Designing a nanobody against an Aspergillus cyanovirin-N domain-containing protein

Target sequence: MSFQDSACNIYLDSDPGDTDRKTSLSATCNNDQGTGMTSQLKLDEALGNQDGRFSWDGQNFSNTARNVRLGMEQREPVLHAELKNESGEYTGSDTQLGEHVGNVDGQLRWNS

Starting nanobody: EVQLVESGGGLVQAGGSLRLSCVASGIISEDSSLAWYRQPPGNERDWVATIQGGRLFYADSVKGRFTVSRDNAKNTLYLQMNSLEPEDTATYYCWDQDENIWGQGTLVTVSS

Modelled complex:
Amino acid sequence: MSFQDSACNIYLDSDPGDTDRKTSLSATCNNDQGTGMTSQLKLDEALGNQDGRFSWDGQNFSNTARNVRLGMEQREPVLHAELKNESGEYTGSDTQLGEHVGNVDGQLRWNS
Amino acid sequence: EVQLVESGGGLVQAGGSLRLSCVASGIISEDSSLAWYRQPPGNERDWVATIQGGRLFYADSVKGRFTVSRDNAKNTLYLQMNSLEPEDTATYYCWDQDENIWGQGTLVTVSS
Repeated sequence: MSFQDSACNIYLDSDPGDTDRKTSLSATCNNDQGTGMTSQLKLDEALGNQDGRFSWDGQNFSNTARNVRLGMEQREPVLHAELKNESGEYTGSDTQLGEHVGNVDGQLRWNS
Repeated sequence: EVQLVESGGGLVQAGGSLRLSCVASGIISEDSSLAWYRQPPGNERDWVATIQGGRLFYADSVKGRFTVSRDNAKNTLYLQMNSLEPEDTATYYCWDQDENIWGQGTLVTVSS
């Protein structure tokens, strides 16, 4: 169910219209007919910061993050950020998006 | 650094075929995301097709009629266009997503 196996043009998009910084994942995903569909997924809906580490049962990680970037390491989309821990210090954290994001008929969706 | 030059455009009757070429002046990686876009007269550029790492992606409007391919030995990206319709009239552009480099375009005119 990893989205990157059927998607191209994978990047992070910002939503500068919000009062807080938000991070969205964008991709062109093949649907079941083989047509490329542009789709976005708001990472802050399911991804948070727990003591300087990404937490997939959280939300709004962007509010306490900096240097957020996406790397494609061995064709695996890895989200990188420095996250503020409980001591107030920013520490590096990584998480693999492919384990948590899939492509359902051309749309980015959360995996369970 | 890398330059892209499109060719193969011209005037063709509806139902006809054309093959567009995009020649790169430097080496392009097999993992590069290479795309075709088109700009109809008086309109914005629209995505047409992408090839990345052997994966193929097509917009709905061209699926089944157009084929994107590449020849690594010639550093060349191709777009085979079959069953052309007047709505396919546009300037066609080649794009290297990784370098964010566009070609100058080649005009395709499809007459009824």

The site on the target comprises helix residues Q4 and D5, loop residues S6 to N9, Q33 and R75, and strand residues T28, N30 and G34 to G36. The starting nanobody meets it mainly through CDR2 and nearby framework residues. Numbering runs sequentially along each chain and follows no antibody scheme.

Every structure and effect described here is computed, not measured. Each design mutates the template, the best nanobody so far, and residues belong to the nanobody unless marked as the target's.

1. Problem: D31 in CDR1 forms a salt bridge with target R75, and A59 in CDR2 grazes target T35. Is D31V/A59L worth synthesizing for tighter binding? Solution: No, it is predicted to bind worse, and its pose is uncertain. Valine cannot keep the salt bridge, which may explain the loss, although the bulkier L59 could also contribute.

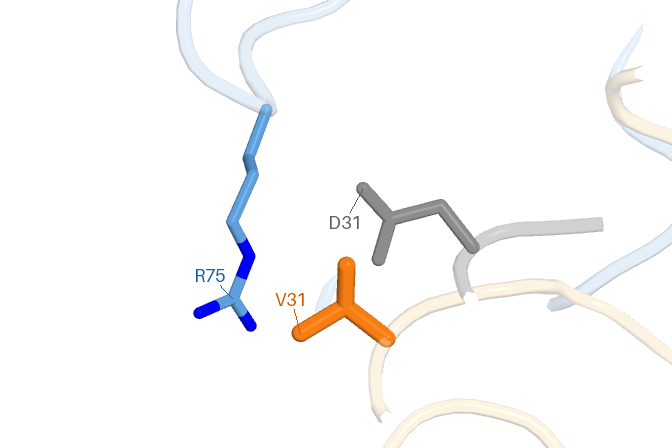
D31V beside target R75, with the old side chain gray, the new one orange and the target's residues blue. Dashes in these pictures mark polar contacts in a single prediction; the text goes by what most predictions agree on, which may be fewer bonds.

2. Problem: In CDR2, R55 hydrogen-bonds to the backbone of target D5 and lies near the like-charged target R75, while F57 rests against target S6, A7, C8 and N30. Is binding impaired by R55Q/F57S? Solution: Yes, predicted binding is severely impaired, and no reliable pose emerges. Serine probably leaves much of the ring's space empty, but the two mutations are not separated here.

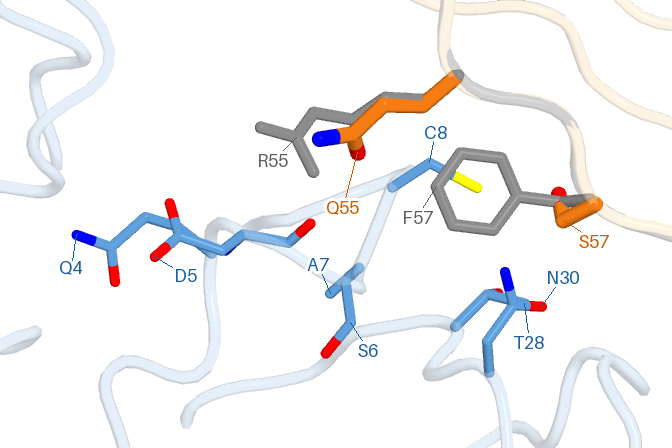
R55Q/F57S laid onto the template's pose, near target D5 to C8 and N30.

3. Problem: In CDR2, the L56 backbone hydrogen-bonds to target N30, the Y58 backbone pairs with that of target G36, and A59 brushes target T35. What does L56Q/Y58Q/A59L do to target engagement? Solution: Much weaker engagement is predicted, with no dependable placement. Backbone bonds need no particular side chain, so the original side chains may help hold this segment in shape. No single mutation can be blamed.

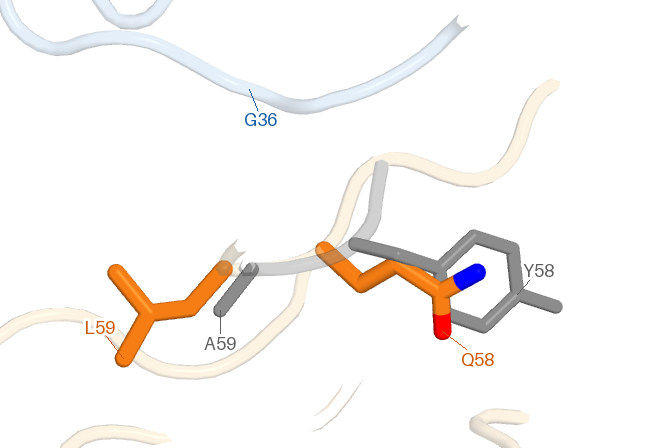
Y58Q and A59L with target G36.

4. Problem: Q52 in CDR2 lightly touches target A7 and C8, R55 bonds to the backbone of target D5, and F57 covers target S6 to C8 and N30. Is binding increased, decreased or unchanged by Q52M/R55G/F57T? Solution: Sharply decreased, in the prediction. The new contacts are uncertain. Loss of the ring's packing and added flexibility from glycine are both plausible causes.

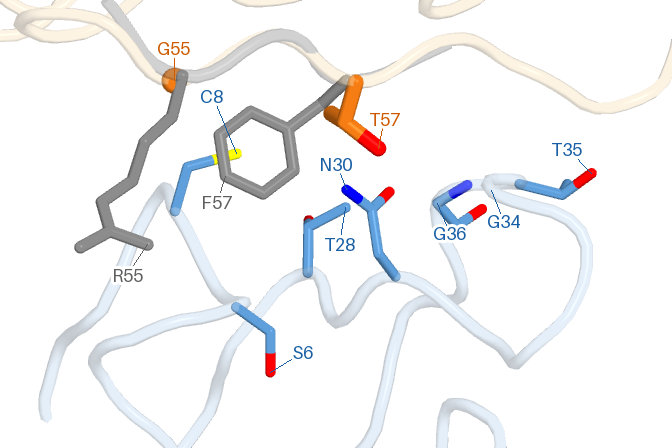
R55G and F57T laid onto the template's pose, near target S6, C8, T28 and N30.

5. Problem: F57 spans the target's S6 to C8 loop and its strand residue N30. How does F57Q alone affect complex formation? Solution: Complex formation is predicted to be strongly disfavoured, with no trustworthy pose. A change at 57 is thus enough for a large loss. Glutamine is fairly long but polar, suggesting that this patch needs a nonpolar partner.

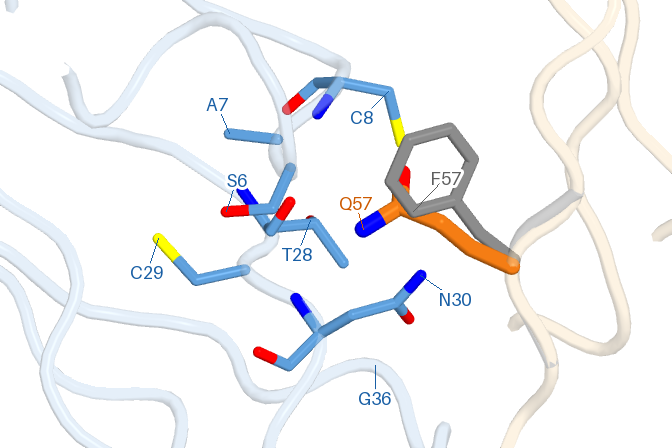
F57Q laid onto the template's pose, among target S6, A7, C8 and N30.

6. Problem: R55 bonds to the backbone of target D5 and sits close to target R75. Is R55N harmful or helpful to the complex? Solution: Helpful, as modelled, and this design becomes the template. N55 only skims target D5, but Q52 now hydrogen-bonds to the backbone of target A7 and lies against target C8. Removing a long, positive side chain probably eases repulsion from target R75 and lets CDR2 settle.

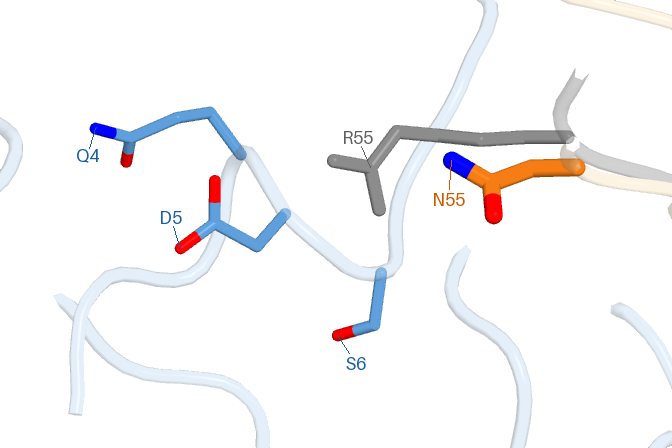
R55N beside target Q4, D5 and S6.

7. Problem: S29 in CDR1 has no lasting contact with the target, while F57 lies over target S6 to C8 and N30. Is S29D/F57I worth making for tighter binding? Solution: No, it is expected to bind worse, and it cannot be placed with confidence. Isoleucine is nonpolar but may fill too little of the ring's space in this template. An effect of S29D cannot be excluded.

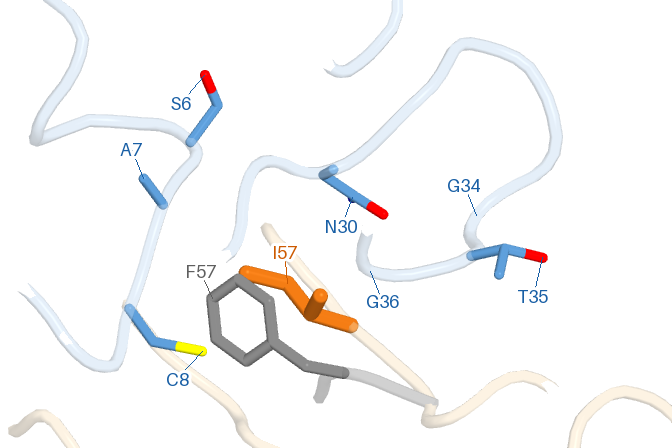
F57I with target S6 to C8, N30 and G34 to G36.

8. Problem: Q52 bonds to the backbone of target A7 and touches target C8, with S29 and F57 placed as before. Is binding impaired by S29D/Q52M/F57I? Solution: Not at all; predicted binding is enhanced, and all three mutations join R55N in the template. M52 lies against target D5 and A7, I57 meets target A7 and N30, and D29 has no steady partner. Elsewhere, D31 gains a backbone hydrogen bond to target R75, Y37 bonds to target N9, and W47 reaches target C8. Only Q52M separates this design from design 7, so methionine makes the difference in this background. Its flexible, nonpolar chain may complement the smaller residue at 57.

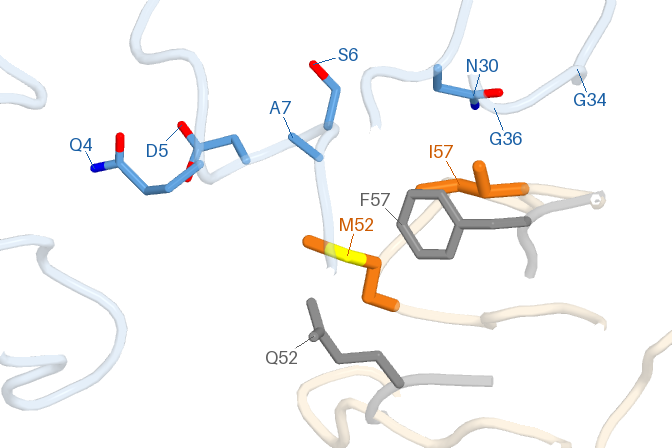
Q52M and F57I near target Q4 to A7 and N30.

9. Problem: In the current template, N55 hydrogen-bonds to target N30 and the backbone of target D5, and leans on target S6. What is the consequence of N55R for engagement? Solution: Far weaker engagement is predicted, without a reliable pose. As design 6 suggests, arginine's bulk or its charge near target R75 probably suits this spot poorly.

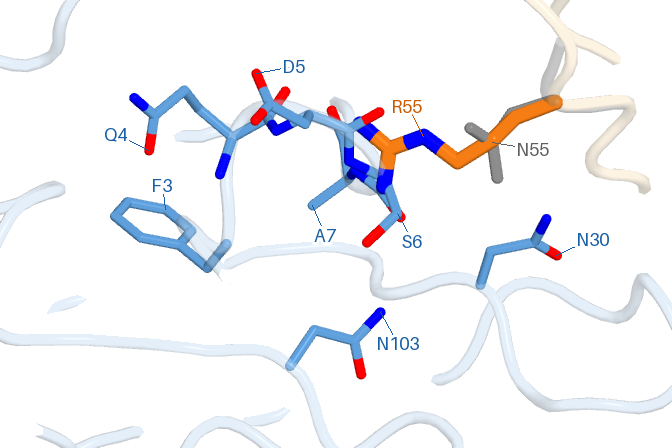
N55R laid onto the template's pose, near target D5, S6 and N30.

10. Problem: The L56 backbone bonds to target N30, and the Y58 backbone now pairs with those of target G34 and G36. Does L56V/Y58E increase binding, decrease it or leave it unchanged? Solution: Computed binding is greatly decreased, and the arrangement is uncertain. As in design 3, the new side chains may unsettle a segment whose backbone must align with the target, though their separate effects are unknown.

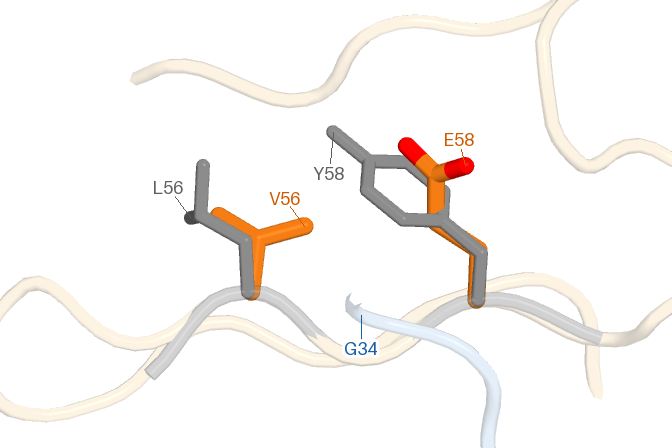
L56V/Y58E laid onto the template's pose, with target G34.

11. Problem: S32 in CDR1 grazes target R75, and N55 contacts target D5, S6 and N30. How does S32A/N55Q affect complex formation? Solution: Complex formation is predicted to be favoured, and both mutations enter the template. A32 still only brushes target R75. Q55 loses the bond to target D5 but keeps its contact with target S6 and its bond to target N30. Meanwhile, D29 gains a salt bridge with target R75, and I57 reaches target C8. These indirect gains may explain the improvement, which cannot be assigned to either mutation alone.

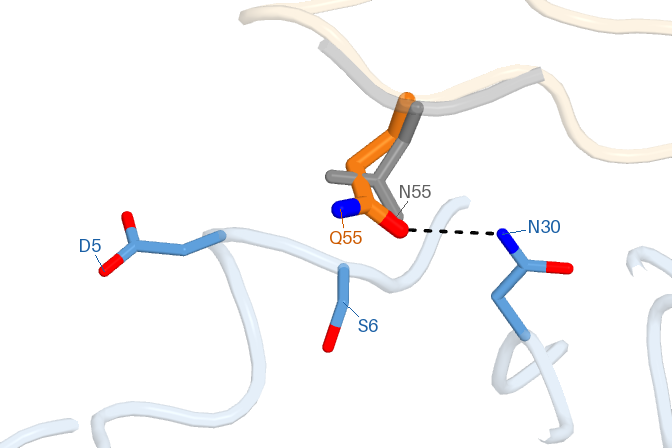
N55Q with target D5, S6 and N30.

12. Problem: I57 nestles against target A7, C8 and N30. Is I57L harmful or helpful? Solution: Harmful, according to the prediction. L57 keeps only the contact with target N30. The two residues match in size and are both nonpolar, so shape probably matters: isoleucine branches nearer the backbone and appears to fit the target loop better.

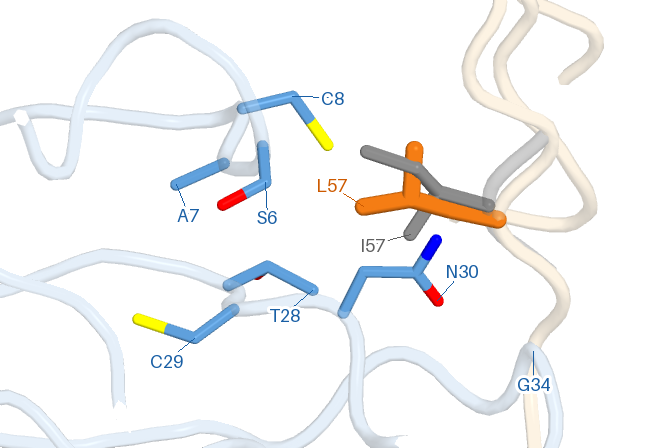
I57L among target A7, C8, T28 and N30.

13. Problem: The template retains I57 against target A7, C8 and N30. Is I57T worth synthesizing for tighter binding? Solution: No, it is predicted to bind far worse, and no dependable pose is found. Threonine branches as isoleucine does but is smaller and carries a hydroxyl, so branching seems insufficient without nonpolar bulk.

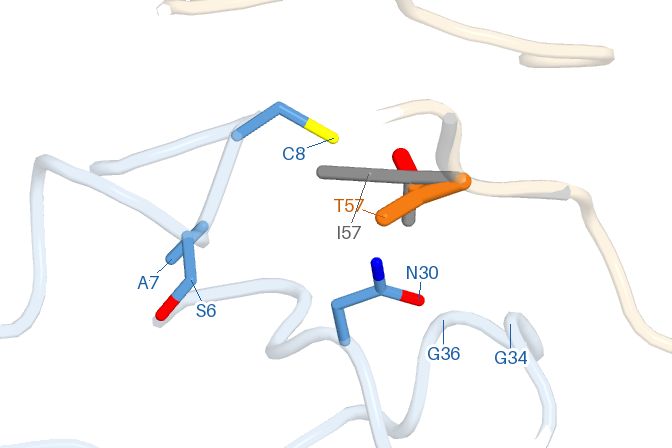
I57T laid onto the template's pose, near target A7, C8 and N30.

14. Problem: M52 rests on target D5 and A7. Is binding impaired by M52Q? Solution: Yes, modelled binding is impaired, even though Q52 hydrogen-bonds to the backbones of target Q4 and A7. An amide must give up bonds to water to make these, so methionine's packing may bring the larger net gain. This agrees with designs 7 and 8.

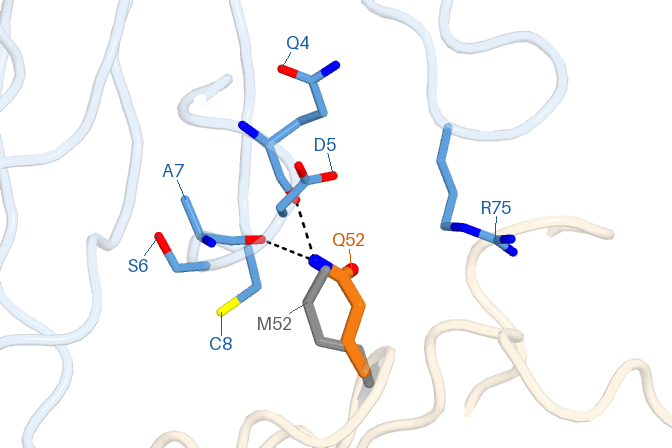
M52Q beside target Q4, D5 and A7.

15. Problem: I57 touches target A7, C8 and N30, and both its neighbours bond to the target through their backbones. What does I57P do to engagement? Solution: Much weaker engagement is expected, with the pose left unresolved. Proline restricts the backbone and has little reach, so it may both distort this segment and forfeit packing.

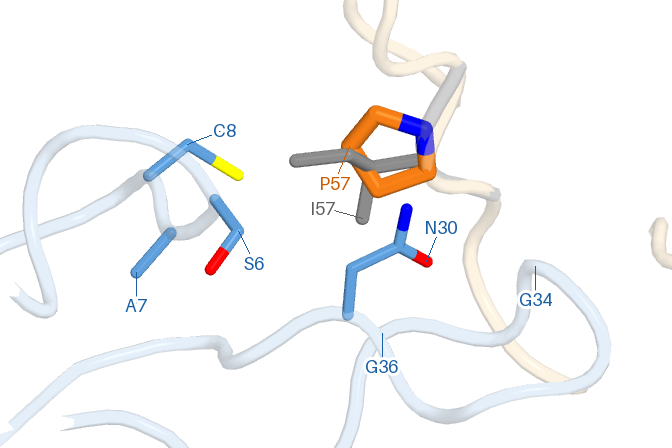
I57P laid onto the template's pose, near target A7, C8, N30 and G36.

16. Problem: T50 in CDR2 sits against target C8. Is binding increased, decreased or unchanged by T50S? Solution: Predicted binding is greatly decreased. S50 still touches target C8, and M52 gains a contact with that residue while I57 loses its own. Threonine's methyl group may support the local packing, but these modest shifts do not explain the size of the loss.

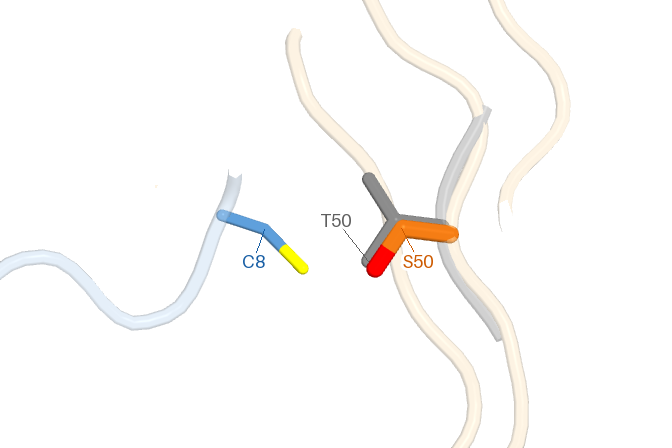
T50S beside target C8.

The best nanobody overall is design 11, which carries S29D/S32A/Q52M/R55Q/F57I. It is predicted to bind far better than the start, and its interface is modelled with confidence.

Final sequence: EVQLVESGGGLVQAGGSLRLSCVASGIIDEDASLAWYRQPPGNERDWVATIMGGQLIYADSVKGRFTVSRDNAKNTLYLQMNSLEPEDTATYYCWDQDENIWGQGTLVTVSS

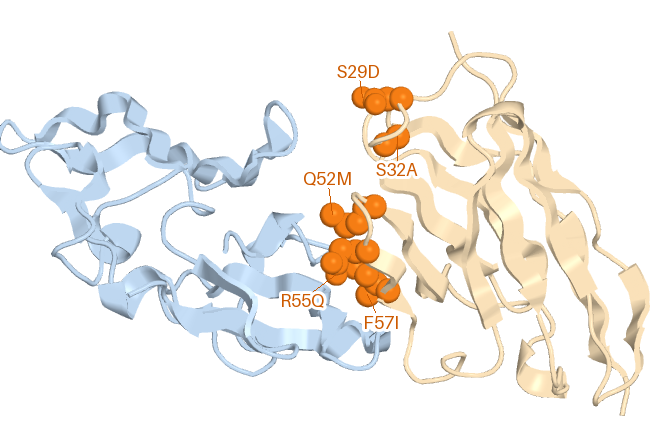
The whole final complex, with the target pale blue, the nanobody pale orange and the side chains that differ from the start as orange spheres.

The predictions favour a binder that packs closely around target A7 and C8. That means threonine at 50, methionine at 52 and isoleucine at 57, supported by framework W47. Positions 52 and 57 are best chosen together, since isoleucine appears in an improved design only alongside methionine. At 55 they favour a neutral amide, asparagine or glutamine, that can hydrogen-bond to target N30.

Around this core, the favoured design keeps L56 and Y58, whose backbones bond to target N30, G34 and G36. It also offers target R75 the acidic side chains of D29 and of D98 in CDR3, while Y37 bonds to target N9 and D60 and K63 meet target Q33 to T35. None of these outer positions is tested alone.

The predictions argue against arginine at 55, serine at 50, glutamine at 52 alongside I57, and polar residues, proline or leucine at 57. Replacing L56 and Y58 together, or D31 and A59 together, also looks unfavourable for the substitutions tried.